Q: The target is a TIGR01244 family phosphatase from Oceanospirillales: MKYQALSPRYAVAPQIEPQDVTTIKSDGFSIVICNRPDGEVDGQPSADSIRAACEEAGLTFEFCPMTGPNADPADVARLRELLQGESKIFAYCRTGNRSSVFYQLAQE

The starting binder is a nanobody: QVQLVESGGRLVQTGGSLRLSCAASGDTSRIFLTGWFRQAPGKEREFVAAITRAGGSKYYADSVAGRFTISRDNAKNTVALQMNSLKPEDTAIYYCAAPASEGRDYAEWYWGQGTQVTVSS

Structure prediction before any mutation:
């Protein structure tokens, strides 16, 4: 599983599978964010399947799907709150790019 | 290249209904999400609704939830927006849009020309 750190506490990745959550936890992440709407392509793992894996592993899961060039303002506000804490955040979408845009929006 | 063309915008009375259509043509095989956006005079363009290609998952802005329904006809390569219980604040130019790519240039989207919806009292 590959991911890219954008800061010490925020990393982005392409689509993950439920079994990747144990690696995410072992790498020190405690929050997982999904920026991908369900059903974009056939065979796409649902956000709920990743949520279930996160809950089983004791990780917080946030569903913040991006359906336009920008994110929902409420989701951006939520990320700003999380970034004020000390938790490491792992955000994913199809390629990682929406998750990068999400981070950039929170820095504004 | 992808072309998106909206149709169906017109003048309607408060409480009325209207159906918008978005026809996609060109290289549409990579479209994974199609959305409706609107822009009222003097305001920023805002999200209205979106539908995903494979699973047909639907997403709505709070201001239209329960009143508007997005749907897709894959055979006709069209996405529709059924608008019920229309209010004067729904008056706007409505745009159909889809992302050109999720890669490096995610901010790049295909946009239609827009269709005017006017809701009178």

How does it sit?

A: All structures and outcomes here are computed predictions, not assay results. Numbering is sequential along each chain, not by an antibody scheme. The binder's CDR2 loop follows target loop P37–D42, hydrogen-bonding to its backbone. Binder L33, F37, F47, A50, W109 and W111 gather around target T67–P69, while CDR3 reaches target R94, T95, N97 and R98.

Q: The first trial is Y106D+W109L, in CDR3. Y106 hydrogen-bonds to the target's G68 backbone and touches R98; W109 covers target T67–P69. What is the predicted consequence for engagement?

A: Probably far weaker engagement. D106 forms salt bridges with target R94 and R98, but L109 misses T67, and binder F37 leaves target G68 and P69. The new charge pairs apparently cannot replace the aromatic packing.

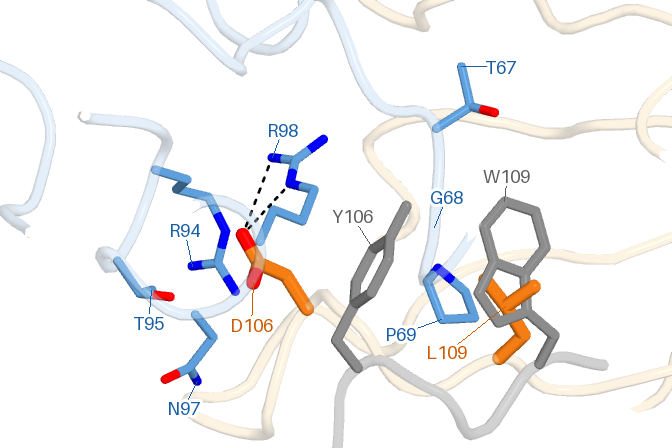
Y106D+W109L near target T67–P69, R94 and R98, with old side chains gray, new ones orange and target residues blue. Throughout, dashed lines are the polar contacts of just the one model drawn; only those that persist from model to model count as bonds in the text.

Q: In CDR2, R53 grazes target G39 and E40, while Y59 lies against target P37, F63, P65 and T67 and bonds to D38's backbone. Would R53V+Y59S make the complex more or less stable?

A: Far less stable, by prediction. No reliable pose emerges, plausibly because serine cannot span the surface that tyrosine covers.

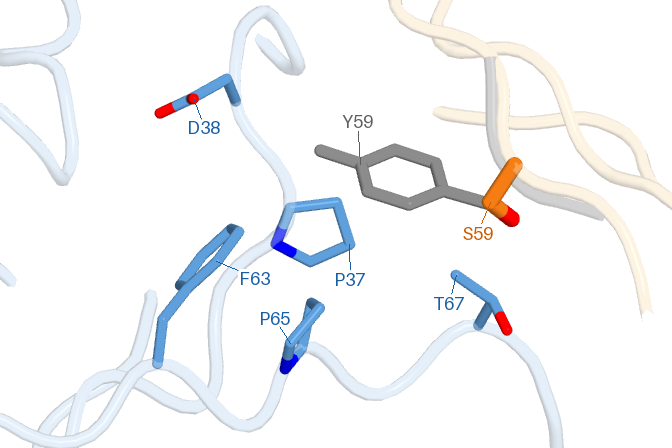
Y59S overlaid on the baseline pose, by target P37, D38, F63, P65 and T67.

Q: Is F32L+R53S favourable for binding? F32, in CDR1, touches target E40, and R53 has only its glancing contacts.

A: Yes, predicted favourable, and it becomes the baseline. L32 keeps target E40 and adds R94, while S53 stays peripheral. Binder E102, G103 and Y106 lose their earlier hydrogen bonds, but D105 engages target T95 and N97 and pairs with R98's charge. This CDR3 rearrangement may explain the gain, though neither replacement is isolated.

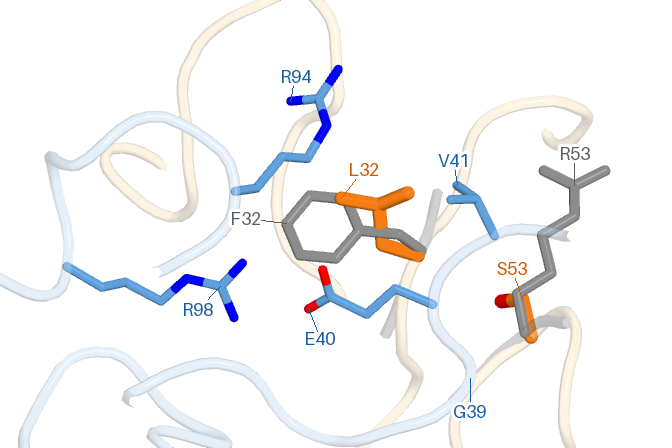
F32L+R53S near target G39, E40, R94 and R98.

Q: Y106 now hydrogen-bonds to target E40 and R98 and touches T67; its neighbour A107 skims target N97. Is binding preserved in Y106I+A107R?

A: No, predicted binding drops sharply, without a dependable pose. Losing the ring and adding positive charge near target arginines could both hurt.

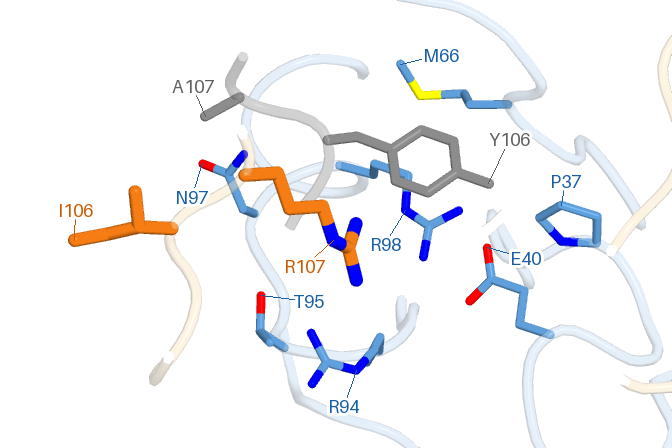
Y106I+A107R overlaid on the baseline pose, by target E40, R94, N97 and R98.

Q: In CDR2, T52 hydrogen-bonds to the target backbone at D38 and G39. A54 bonds backbone-to-backbone with G39 and touches target V41 and D42. What should T52I+A54S do to engagement?

A: Probably weaken it greatly. The binder's placement becomes uncertain. Isoleucine lacks threonine's hydroxyl, so lost hydrogen bonds are a likely cause.

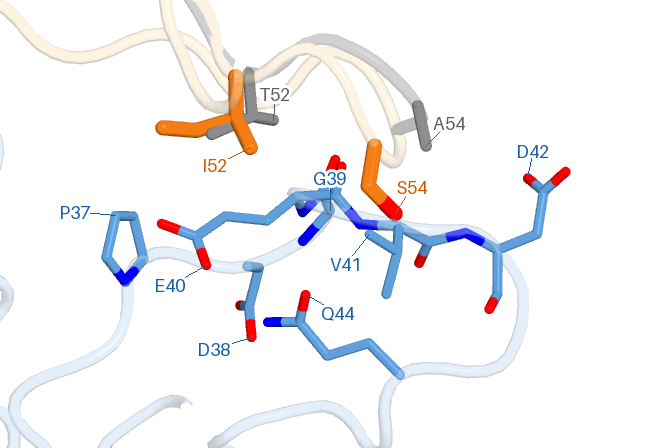
T52I+A54S overlaid on the baseline pose, along target P37–D42.

Q: A54L+Y59Q changes that same alanine and the tyrosine spanning target P37, F63, P65 and T67. More stable or less?

A: Much less stable in the prediction, with no trustworthy pose. Glutamine, like serine, may be a poor substitute for the broad ring, and leucine may crowd the target loop.

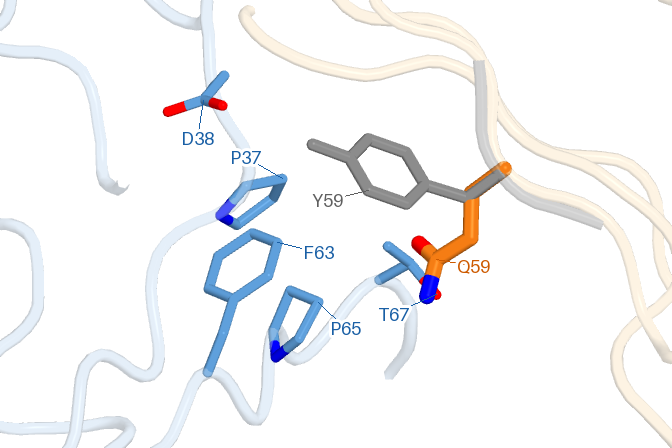
Y59Q overlaid on the baseline pose, by target P37, F63, P65 and T67.

Q: L32 touches target E40 and R94, and Y106 hydrogen-bonds to target E40 and R98. Is L32I+Y106F a favourable change?

A: Yes, computed as favourable, so both replacements join the baseline. I32 touches only target E40. F106 gives up the hydrogen bonds but stays against target T67 and R98, and binder D105 gains a salt bridge to target R94. The hydroxyl seems dispensable, and the added charge pair may supply the benefit.

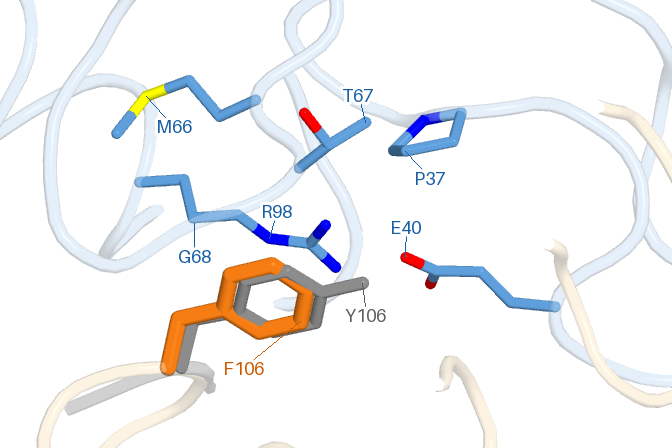
Y106F near target E40, T67 and R98.

Q: Does binding survive G56T+F106D? G56, in CDR2, brushes target G39, while F106 rests on target T67 and R98.

A: No, it is predicted to fall steeply, and the pose is unresolved. Aspartate removes a hydrophobic ring, and threonine may strain the glycine-rich CDR2 turn.

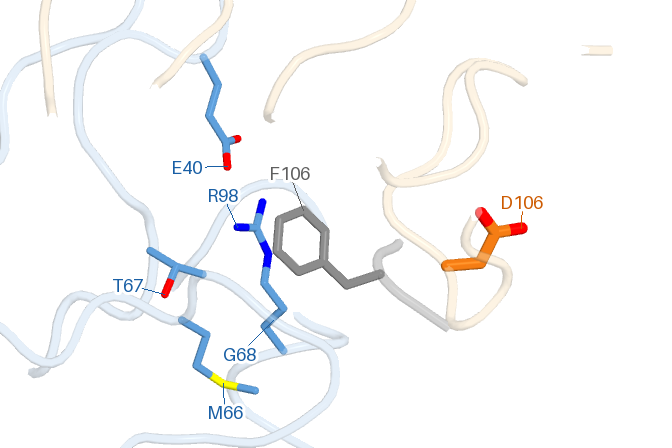
F106D overlaid on the baseline pose, by target E40, T67 and R98.

Q: L33, in CDR1, contacts target P37 and T67, and W109 covers target T67–P69. What is expected of L33R+W109R?

A: Probably far weaker engagement. No convincing arrangement appears, perhaps because charged side chains are costly to bury against this uncharged patch.

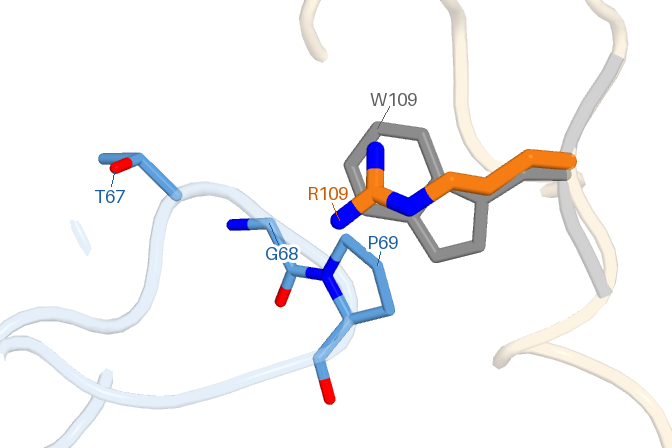
W109R overlaid on the baseline pose, by target T67–P69.

Q: T52 bonds to the target's D38 and G39 backbone, and R104, in CDR3, touches target N97. Would T52N+R104H raise or lower stability?

A: Modelled stability is much lower, with no settled pose. Asparagine is polar but may not reproduce threonine's bonding geometry; histidine's share is unknown.

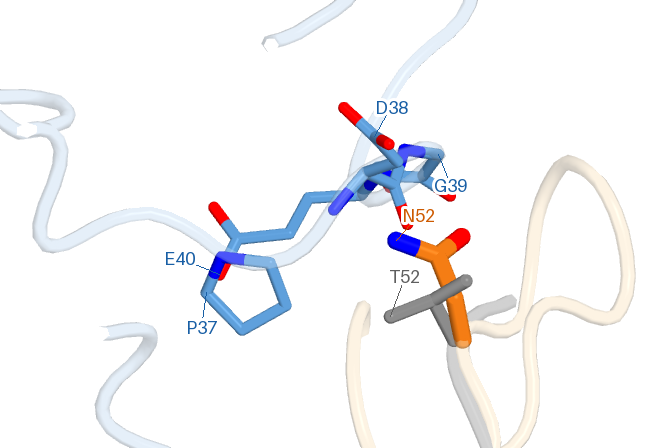
T52N overlaid on the baseline pose, along target P37–E40.

Q: S57, in CDR2, hydrogen-bonds to the target's D38 backbone, and D105 bridges target R94 and R98. Is S57T+D105N favourable?

A: No, strongly unfavourable by prediction, leaving the pose in doubt. Neutral asparagine cannot form those salt bridges, and threonine's extra methyl may fit poorly.

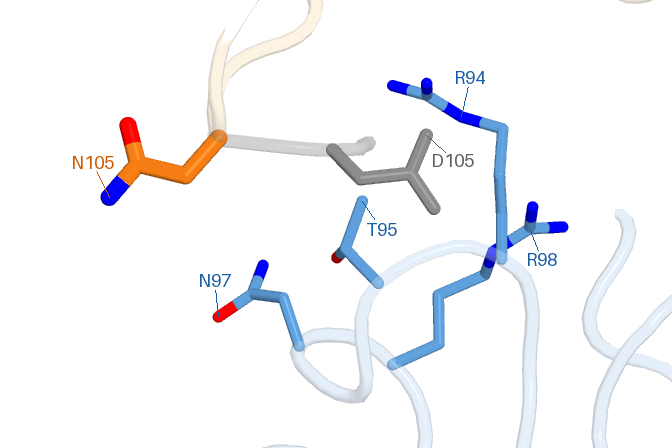
D105N overlaid on the baseline pose, by target R94, T95, N97 and R98.

Q: G55, in CDR2, shares a backbone hydrogen bond with target G39, and R104 meets target N97. Is binding preserved in G55A+R104Y?

A: No, predicted binding is reduced. A55 keeps the bond, but Y104 contacts target T95 instead, and binder D105 loses its bridge to target R94, which may account for the decline.

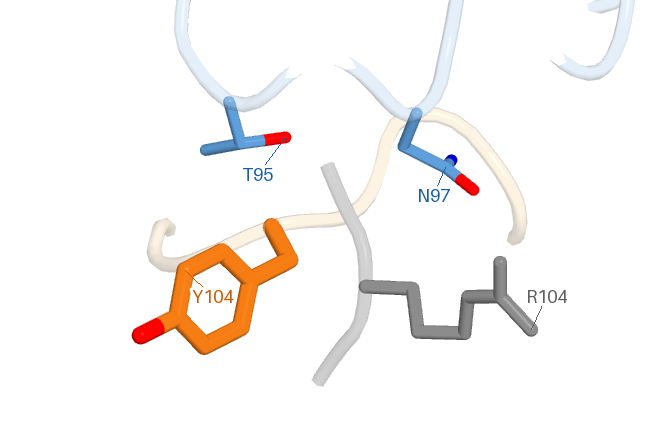
R104Y near target T95 and N97.

Q: G55N+R104T alters the same contacts with target G39 and N97. What is the forecast for engagement?

A: Probably weaker. Both contacts persist, while binder A54 trades target D42 for G39. These small shifts do not clearly explain the loss.

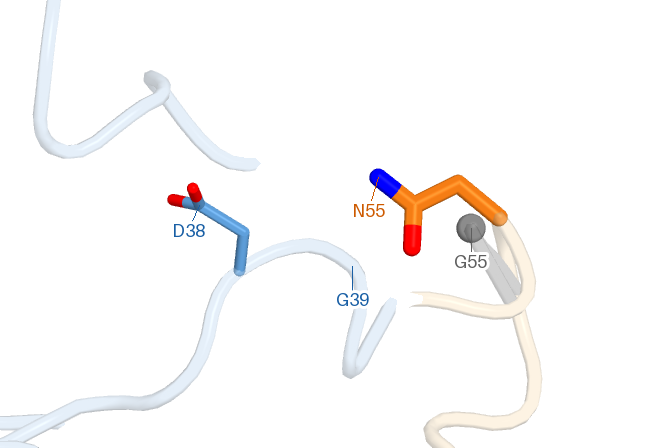
G55N near target D38 and G39.

Q: G55N+F106D combines that replacement beside target G39 with a change to the ring on target T67 and R98. Is the complex more or less stable?

A: Far less stable, as modelled. D106 makes no lasting target contact, and binder N55 and S57 lose their bonds to the target backbone. The drop exceeds the previous trial's, which suggests, without proving, that the ring matters.

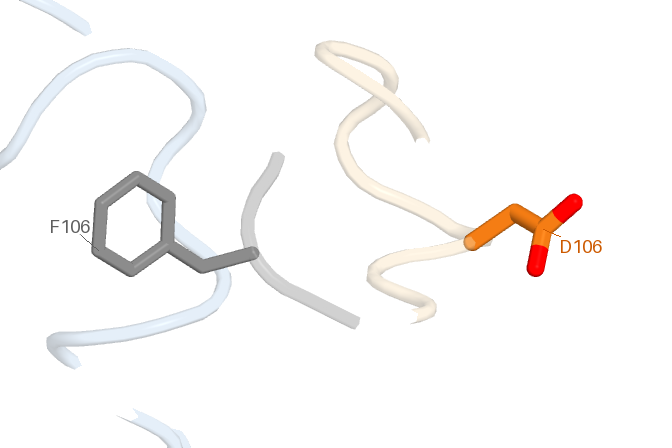
F106D with the baseline binder overlaid on the variant's pose, and no target residue near enough to draw.

Q: G56 lightly touches target G39, and S57 bonds to target D38. Would G56V+S57R favour binding?

A: No, it is predicted to be highly unfavourable, and no pose is credible. Bulkier side chains may keep CDR2 from approaching the target backbone.

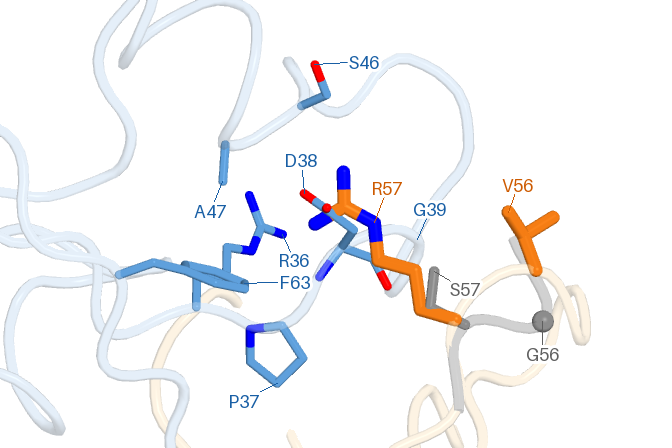
G56V+S57R overlaid on the baseline pose, by target R36–G39 and F63.

Q: L33 sits against target P37 and T67, and G55 bonds to target G39. Does L33S+G55Q retain binding?

A: No, computed binding is greatly reduced, with placement uncertain. Serine probably leaves a hydrophobic gap, and glutamine may disturb the turn.

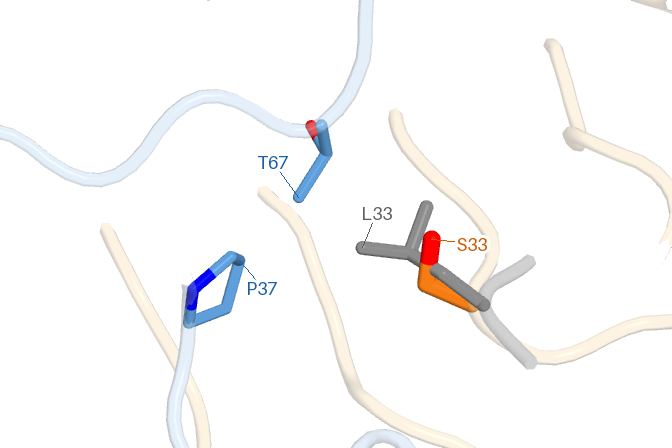
L33S near target P37 and T67.

Q: S53 grazes target G39 and E40, while F106 contacts target T67 and R98. What should follow from S53W+F106H?

A: Probably much weaker engagement. W53 adds almost no contact. H106 hydrogen-bonds to target R98 but leaves T67, and binder D105 loses target R94. A smaller, more polar ring seems to suit this site poorly.

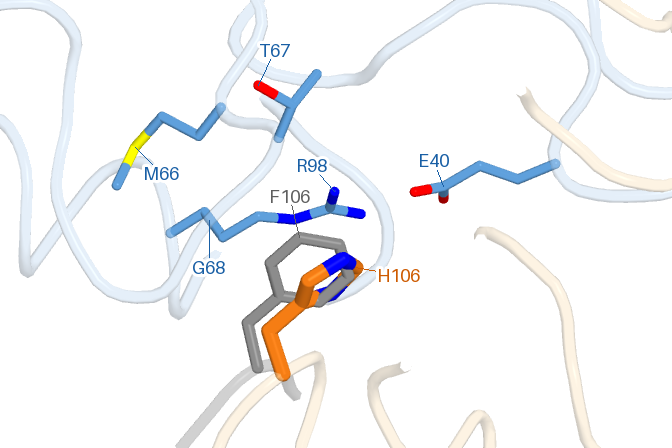
F106H near target E40, T67 and R98.

Q: D105 pairs with target R94 and R98, and W109 spans target T67–P69. With D105E+W109Y, is the complex more or less stable?

A: It is expected to be far less stable. E105 keeps only target R98, and Y109 only target P69. Charge and aromaticity are conserved, so side-chain length and shape probably matter too.

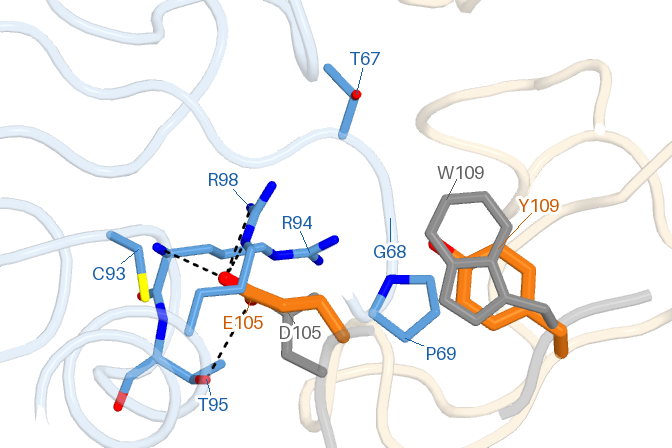
D105E+W109Y near target T67–P69, R94 and R98.

Q: Which design is best overall?

A: The one carrying F32I+R53S+Y106F relative to the start. It is predicted to bind far better, with a confidently modelled interface: QVQLVESGGRLVQTGGSLRLSCAASGDTSRIILTGWFRQAPGKEREFVAAITSAGGSKYYADSVAGRFTISRDNAKNTVALQMNSLKPEDTAIYYCAAPASEGRDFAEWYWGQGTQVTVSS

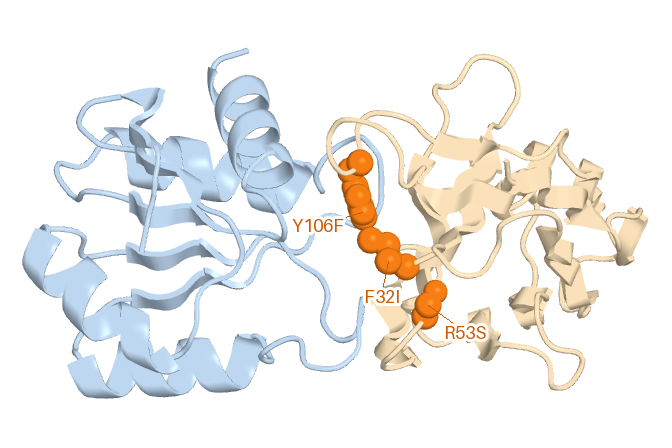
The final complex, with the target pale blue, the binder pale orange and side chains differing from the start as orange spheres.

Q: What does this target want from a binder?

A: The predictions favour three features, although paired replacements leave individual contributions inferred. Along target P37–D42, they favour a compact CDR2 that bonds to backbone: small hydroxyl side chains at binder T52 and S57, the A54–G55–G56 turn, and Y59's ring extending toward target F63 and P65.

Around target T67–P69, they favour hydrophobic cover from binder L33, F106 and W109, supported by framework F37 and F47. At target R94 and R98, they favour a short acidic side chain, binder D105, reaching both arginines. An aliphatic residue at binder position 32 and serine at 53 accompany that arrangement.

They argue against enlarging the CDR2 turn, putting charged or small polar residues in the hydrophobic cover, and neutralising or lengthening D105.